The target is uroporphyrin-III C-methyltransferase.

Target sequence: MEHGIRIERVYSLAPGETGYRILVDRLWPRGISKAKLALDFWAKDLAPTPELRKWFSHRADRFEEFQTRYLAQLDAYDGANNFCTMCSDVLRNHDVLLLYAAKDEHNNQAVVLQAWLRQRLHR

Starting antibody Fv, numbered sequentially along each chain: VH: EVQLVESGGGLVQPGGSLRLSCAASGFTSSPTAMTWVRQAPGKGLEWIGYINLVLGPIYYASWAKSRSTISRDTSKNTVYLQMGSLRAEDMAVYYCARPVKAIIPFMDAWGQGTTVTVSS VL: AIRMTQSPSSFSASTGDRVTITCQASESIDDSLSWYQQKPGKAPKLLIYYIDSLQSGVPSRFSGSGSGTDFTLTISSLQPEDFATYYCAQEDDDDDDTVVFGGGTKVEIK

Here is the predicted structure of the unmutated complex.
Amino acid sequence: MEHGIRIERVYSLAPGETGYRILVDRLWPRGISKAKLALDFWAKDLAPTPELRKWFSHRADRFEEFQTRYLAQLDAYDGANNFCTMCSDVLRNHDVLLLYAAKDEHNNQAVVLQAWLRQRLHR
Amino acid sequence: EVQLVESGGGLVQPGGSLRLSCAASGFTSSPTAMTWVRQAPGKGLEWIGYINLVLGPIYYASWAKSRSTISRDTSKNTVYLQMGSLRAEDMAVYYCARPVKAIIPFMDAWGQGTTVTVSS
Amino acid sequence: AIRMTQSPSSFSASTGDRVTITCQASESIDDSLSWYQQKPGKAPKLLIYYIDSLQSGVPSRFSGSGSGTDFTLTISSLQPEDFATYYCAQEDDDDDDTVVFGGGTKVEIK
């Protein structure tokens, strides 16, 4: 059985949802208990820089350029290979579940990271 | 069985430096972070810093920042602590510890510690 | 950075006593608070994480509680092996001073 890379909004997460839980936000989501989230890895240093996030401001009309700039950030990041290795190891036995807080389920950093990670892992 | 072993302790003169190693073994998967903590004789626990072994960032206590370096050898599952300008108050047992998952203060594996003595 | 103040710094107790140790944060914190036990000459051992969750292998006489700035470790019936020093620790979300320990509470035999 092949495991996949999934995305879920932290506020929509079902009780008992399976997968290795990776949060892709620089700040902890408001109102989310750390115990209840049971996070496996906090990828805050892989999330968009504060400057990029502030510029983007969740505006759908900026998402295409946000995607370009965030992909460039990911491609330049020294930790990228180690992160990919961690996720590849996880995927042998579990789904990778990328978590985010943003309201826009289509135009957010987790969608970009999912695509980037799939390409790196040939998934 | 996870094991963490510190080494490199010993006698150091004031103004000198320490260079400690933390070797990790027994993991079924690669560790994601490592923490350094110290304890002076008769005193409490004092956090020094940690390294995110996946993403690379290194974070330090404010008091340690200017004279400490945490680093890693990715090929050996080894983390290092180097600290300069040592003083009597740096005399301590130095521990490495592994945080559980994403929560740094939940350190479920600790080494036995290595002792640094500072005297002239 | 957040400061953690433990009280008392030490006290004497007898086997069978109910023991309460407090940890106070200088400002409100989330649920990333843990408790450690340390015996002389040994490394600390994680007892409780997320305020009130017991680590595997920790006896049920240990319990944690609290929220905001005030947190408590309770030992319901002190055993001979529980004479030790106890530390709280919390995670600050800021980059510097990410982990802060309390000053410790030594539980001594009466």
């Amino acid at each position: 059985m092949e495991h996949g890379i999934r995305i879920e909004r932290v506020y929509s997460l079902a009780p008992g949802e399976t997968g290795y839980r990776i949060l892709v936000d620089r700040l902890w989501p408001r109102g989310i208990s750390k115990a209840k989230l049971a996070l496996d890895f906090w990828a805050k240093d892989l999330a968009p820089t504060p400057e990029l996030r502030k510029w983007f401001s969740h505006r759908a009309d900026r998402f295409e350029e946000f995607q370009t700039r965030y992909l460039a950030q990911l491609d330049a990041y020294d930790g990228a290979n180690n992160f990919c290795t961690m996720c590849s190891d996880v995927l042998r036995n579990h789904d990778v579940l990328l978590l985010y807080a943003a309201k826009d389920e289509h135009n957010n950093q987790a969608v970009v990271l999912q695509a980037w990670l799939r390409q790196r892992l040939h998934r | 069985e996870v094991q963490l072993v510190e080494s490199g302790g010993g006698l150091v003169q004031p103004g000198g430096s320490l260079r400690l190693s933390c070797a990790a073994s027994g993991f079924t998967s690669s560790p994601t972070a490592m923490t350094w903590v110290r304890q002076a004789p008769g005193k409490g626990l004092e956090w020094i810093g940690y390294i995110n072994l996946v993403l690379g960032p290194i974070y330090y206590a404010s008091w340690a920042k200017s004279r400490s370096t945490i680093s890693r050898d990715t090929s050996k599952n080894t983390v290092y602590l180097q600290m300069g300008s040592l003083r009597a108050e740096d005399m301590a047992v130095y521990y490495c510890a592994r945080p559980v998952k994403a929560i740094i203060p939940f350190m479920d594996a600790w080494g036995q510690g290595t002792t640094v003595t500072v005297s002239s | 950075a957040i400061r953690m103040t433990q009280s008392p710094s030490s006290f004497s107790a007898s086997t069978g006593d109910r023991v309460t140790i407090t940890c106070q944060a200088s400002e409100s914190i989330d649920d990333s608070l843990s408790w450690y036990q340390q015996k002389p000459g040994k490394a600390p051992k994680l007892l409780i994480y997320y305020i009130d969750s017991l680590q595997s292998g920790v006896p049920s006489r240990f319990s944690g509680s609290g929220s905001g700035t005030d947190f408590t470790l309770t030992i319901s019936s002190l055993q001979p092996e529980d004479f030790a020093t106890y530390y709280c620790a919390q995670e600050d979300d800021d980059d510097d001073d990410t982990v802060v320990f309390g000053g410790g509470t030594k539980v001594e035999i009466k």

The structures here are computed rather than measured, so every effect on binding is a prediction.

Q: What happens in round 1, with VH N52L/L53H/V54N/A102Y?

A: The set is predicted to impair binding severely, so the starting design stays. VH Val54 in CDR-H2 originally rests against target Phe41, Asn82, Phe83 and Met86, and VH Ala102 in CDR-H3 against target Leu39, Phe41 and Trp42. VH Asn52 and Leu53 only graze the surface. The variant has no reliable pose. Polar asparagine and bulky tyrosine may suit these hydrophobic spots poorly, but no single swap can be blamed.

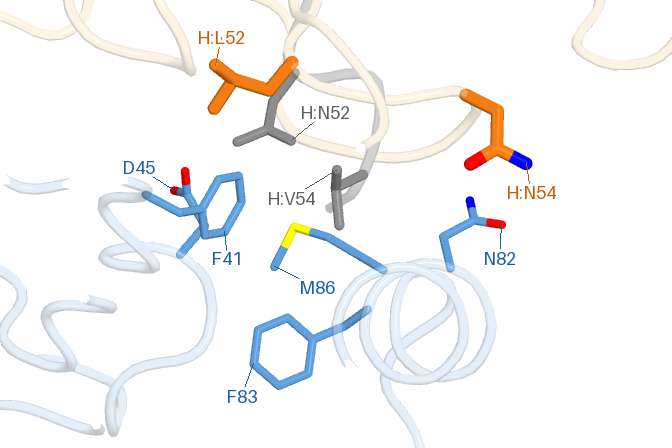
VH V54N and N52L laid onto the earlier pose near target Phe41, Asn82, Phe83 and Met86, with old side chains gray, new ones orange and target residues blue. Here and below, any dashes link polar atoms that lie close in one sampled model; a bond that most other predictions lack is treated as absent in the text.

Q: How does VL D95P, in CDR-L3, fare?

A: It is predicted to bind worse and is dropped. The aspartate brushes target Lys44, while proline makes no lasting contact. Losing a negative charge near that lysine could matter, as could stiffening the loop.

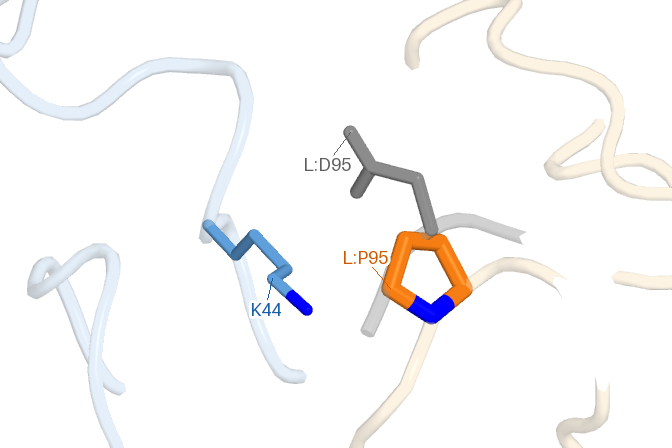
VL D95P beside target Lys44.

Q: What about VH I58A, in CDR-H2?

A: This swap is predicted to improve binding and joins the best design so far. Neither isoleucine nor alanine steadily touches the target, but nearby VH Asn52 now settles against target Phe41. The benefit may be indirect, with the smaller side chain letting the loop sit differently.

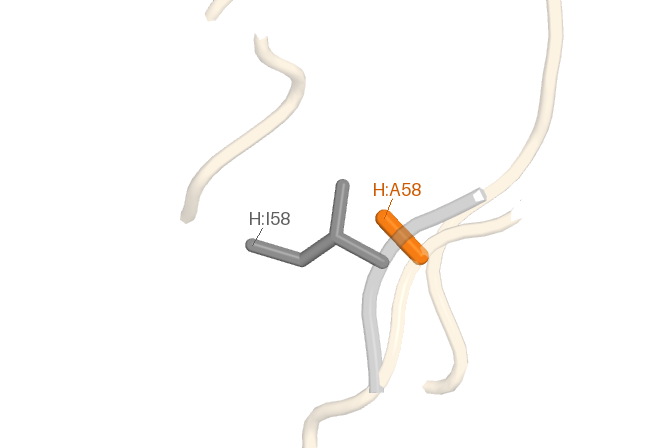
VH I58A, with no target residue close enough to draw.

Q: Round 4 tries VH N52R. What follows?

A: The change is computed to be strongly unfavorable and is discarded. Asparagine lay against target Phe41, and with arginine the complex cannot be modeled with confidence. A long, charged side chain may be hard to fit beside that ring.

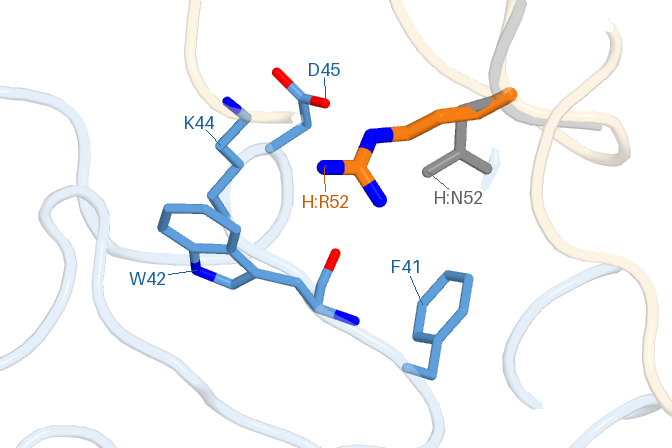
VH N52R laid onto the earlier pose near target Phe41, Trp42, Lys44 and Asp45.

Q: What does VL S53R do in CDR-L2?

A: The design is predicted to bind better, and the swap is kept. Serine had no regular partner, whereas arginine just reaches target Ala35. Its length may extend the edge of the interface, though so light a touch is only a partial explanation.

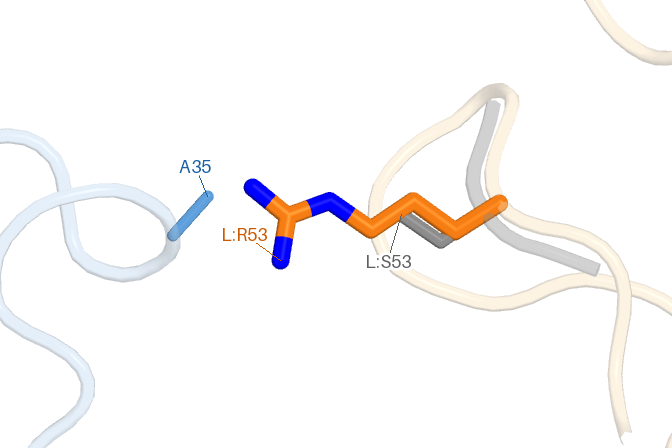
VL S53R near target Ala35.

Q: How about VH L53F/L55F/Y59V together with VL Y50W?

A: The combination is predicted to bind far worse and is set aside. Before the swaps, VH Leu55 nestles among target Phe41, Ala43, Asp45, Leu46, Tyr77 and Phe83, VH Tyr59 hydrogen-bonds to target Asp45, and VL Tyr50 covers target Lys34 and Ala35. Afterward, no dependable pose emerges. Larger rings may crowd the interface, and valine lacks tyrosine's hydroxyl, but these effects cannot be separated.

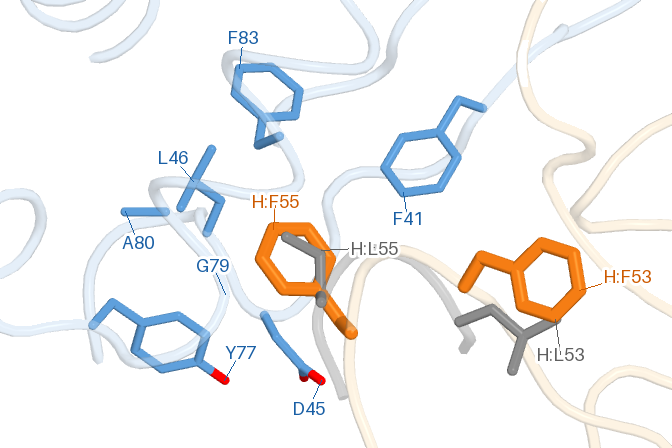
VH L55F and L53F near target Phe41, Asp45, Leu46, Tyr77 and Phe83.

Q: What comes of VL D97P, in CDR-L3?

A: It is predicted to impair binding, so it is not adopted here. Neither residue holds a contact with the target. However, VL Asp95 trades its salt bridge with target Lys44 for a backbone hydrogen bond, suggesting that proline reshapes the loop at the expense of a useful charge pair.

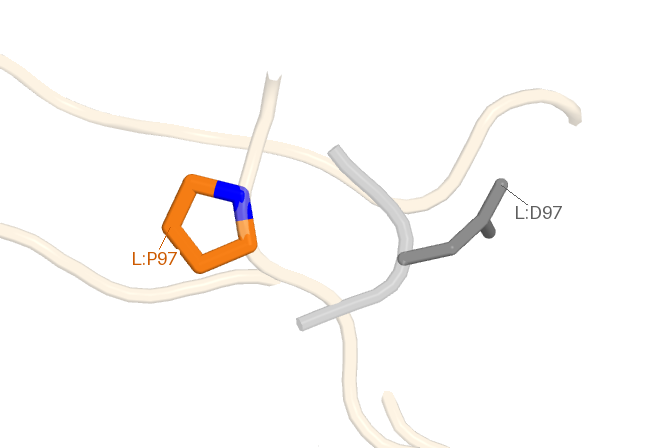
VL D97P, with the old binder laid onto the new pose and no target residue close enough to draw.

Q: Round 8 combines VH I103E/P105V with VL S32V/D97P. What is the result?

A: Together they are computed to be favorable, and all four enter the best design so far. In CDR-H3, VH Ile103 lay against target Leu39 and Trp42, while the glutamate lies against target Lys34, where opposite charges could help. In CDR-L1, VL Val32 presses on the same lysine, which serine only skimmed. VH 105 and VL 97 stay out of steady contact.

Elsewhere, VH Thr28 gains a backbone hydrogen bond to target Arg92, VH Thr32 meets target Met86, and VH Lys101 meets target Ala38. CDR-H2 gives up some packing, including VH Asn52 on target Phe41. The credit belongs to the group, and VL D97P, unfavorable alone, may simply be carried along.

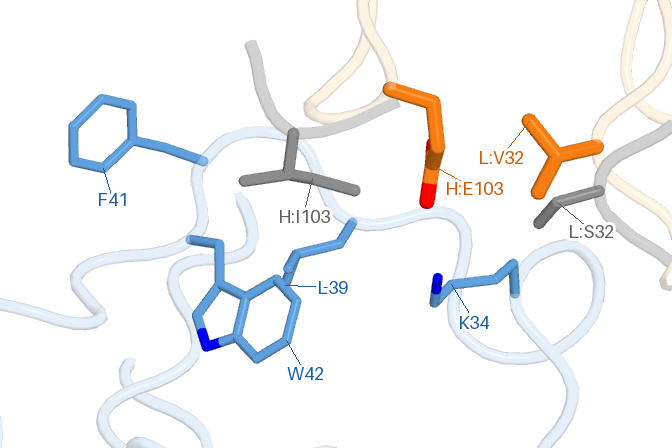
VH I103E and VL S32V with target Lys34, Leu39, Phe41 and Trp42.

Q: What is the effect of VH V54S?

A: This variant is predicted to bind worse, and valine stays. Serine keeps target Phe41 but loses the packing on target Asn82, Phe83 and Met86, along with the backbone hydrogen bond to Asn82. A small polar group probably underfills this largely hydrophobic patch, despite new contacts elsewhere.

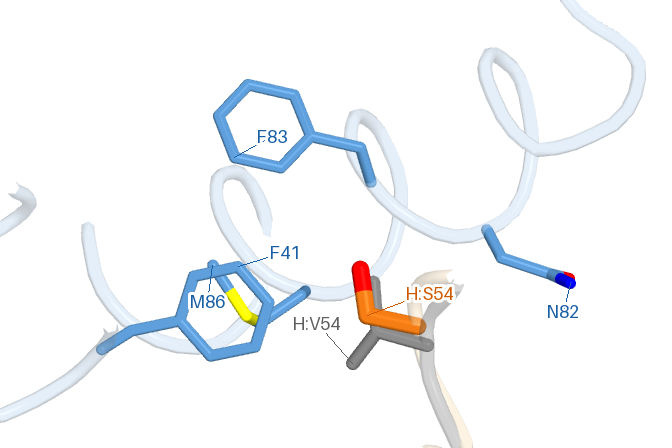
VH V54S with target Phe41, Asn82, Phe83 and Met86.

Q: And VH A102G?

A: Binding is predicted to be much worse, so alanine remains. It packs against target Leu39 and Phe41 while its backbone pairs with those of target Leu39 and Asp40. Glycine retains only the bond to Asp40, and neighboring VH Lys101 lets go of target Ala38. The methyl group likely both fills space and restrains the loop in a shape suited to backbone pairing.

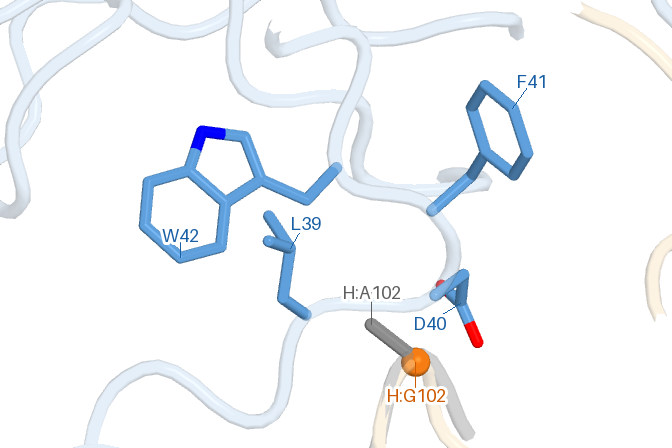
VH A102G with target Leu39, Asp40, Phe41 and Trp42.

Q: Where does VL D30E, in CDR-L1, leave things?

A: Predicted binding is about the same, and the swap is not kept. Both acids only graze target Lys34, so the extra length appears to add nothing.

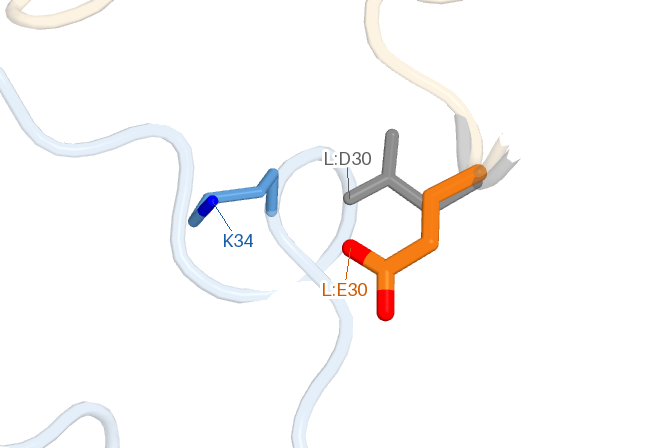
VL D30E near target Lys34.

Q: Round 12 tries VL Y50L, in CDR-L2. How does it go?

A: It is predicted to impair binding sharply and is dropped. Tyrosine spans target Lys34, Ala35 and Ala38, while leucine misses Ala38. VH Lys101 also loses its hold on that alanine, and VL Asp31 its hydrogen bond to target Ser33. The broad ring may support its neighbors as well as making its own contacts.

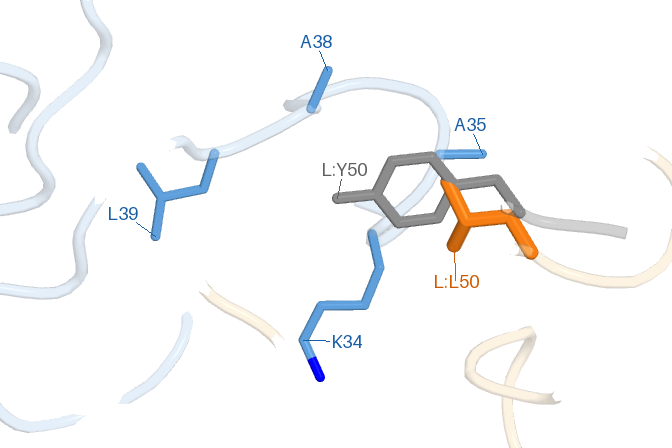
VL Y50L with target Lys34, Ala35, Ala38 and Leu39.

Q: What does VL D52S do in the same loop?

A: The swap is computed to be roughly neutral, and aspartate stays. Neither residue engages the target consistently, so this charge seems to matter little.

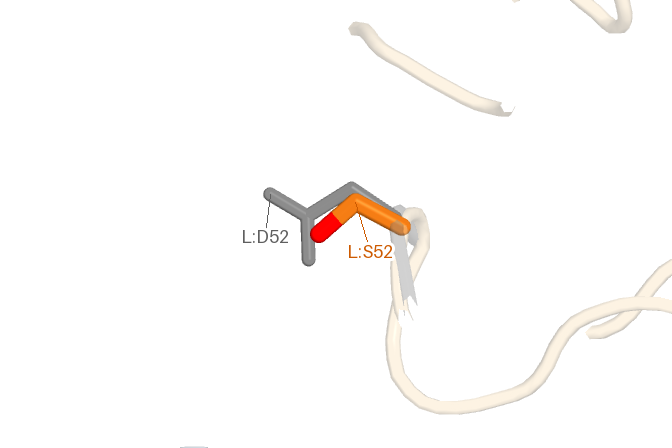
VL D52S, with no target residue close enough to draw.

Q: How does VL Y50R compare with the best design so far?

A: It is predicted to bind worse and is left out. Arginine reaches target Ala35 and Ala38 but loses Lys34, whose positive charge may repel it. VH Lys101 again releases target Ala38, and added CDR-H2 contacts apparently do not compensate.

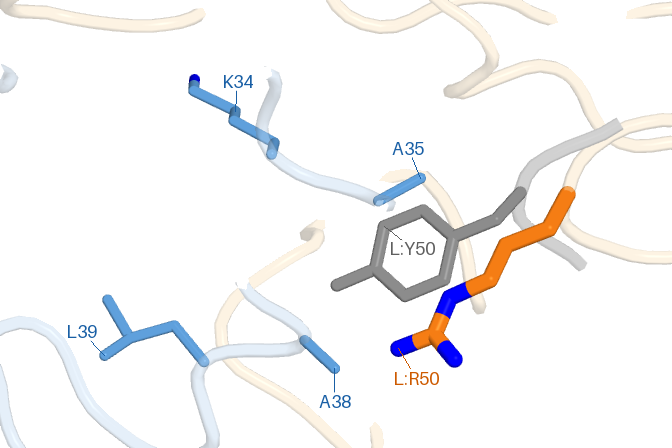
VL Y50R with target Lys34, Ala35, Ala38 and Leu39.

Q: What happens with VL Y50H?

A: Histidine is computed to be unfavorable, so tyrosine is retained. The smaller ring touches target Lys34 and Ala35 but not Ala38, and VH Lys101 loses that alanine too. Leucine, arginine and histidine each cover only part of tyrosine's footprint, which suggests that size and shape matter together.

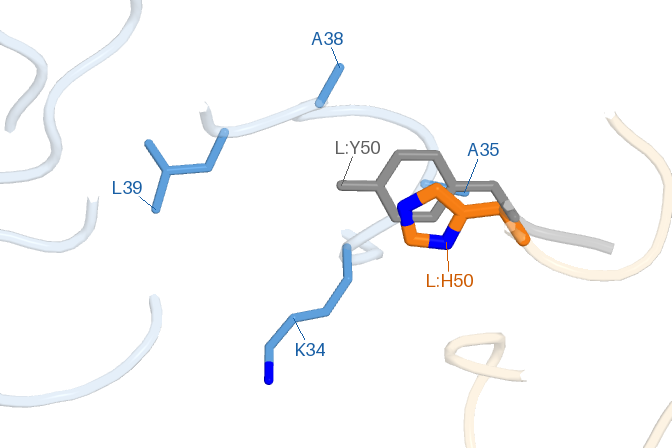
VL Y50H with target Lys34, Ala35, Ala38 and Leu39.

Q: What about VL D31S, in CDR-L1?

A: Binding is predicted to be essentially unchanged, and the swap is not carried forward. Aspartate hydrogen-bonds to target Ser33 and the backbone of Lys34 and Ala35, while serine holds only Ala35. VL Asp30 picks up contacts with target Ser33 and Lys34, plausibly covering the loss.

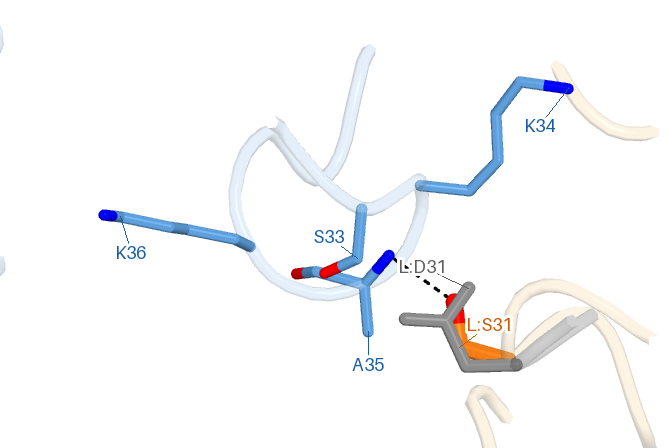
VL D31S with target Ser33, Lys34, Ala35 and Lys36.

The best design overall comes from round 8 and carries VH I58A/I103E/P105V and VL S32V/S53R/D97P. It is predicted to bind far better than the start, with a confidently modeled interface.

Final sequences: VH: EVQLVESGGGLVQPGGSLRLSCAASGFTSSPTAMTWVRQAPGKGLEWIGYINLVLGPAYYASWAKSRSTISRDTSKNTVYLQMGSLRAEDMAVYYCARPVKAEIVFMDAWGQGTTVTVSS VL: AIRMTQSPSSFSASTGDRVTITCQASESIDDVLSWYQQKPGKAPKLLIYYIDRLQSGVPSRFSGSGSGTDFTLTISSLQPEDFATYYCAQEDDDDDPTVVFGGGTKVEIK

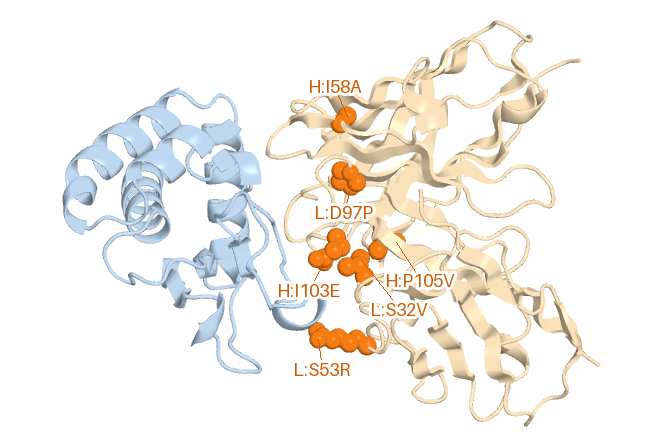
The whole final complex, with the target pale blue, the binder pale orange and side chains that differ from the start as orange spheres.

So what does this target want from a binder? The predictions favor compact hydrophobic side chains around target Phe41: valine at VH 54, which also reaches target Phe83 and Met86, and alanine at VH 102, whose backbone pairs with target Leu39 and Asp40. VH Leu55 extends this patch toward target Leu46 and Tyr77, though it was never changed alone.

Along target Lys34 to Ala38, they favor tyrosine at VL 50 and arginine at VL 53, with VH Glu103 and VL Val32 supported only as part of a group. Complementary charges pair VH Lys101 with target Asp40 and VL Asp95 with target Lys44. Away from direct contact, alanine is preferred to isoleucine at VH 58, while VL 30, 31 and 52 tolerate the swaps tried.

The predictions argue against serine at VH 54, glycine at VH 102, arginine at VH 52, leucine, arginine or histidine at VL 50, and a proline introduced alone at VL 95 or 97.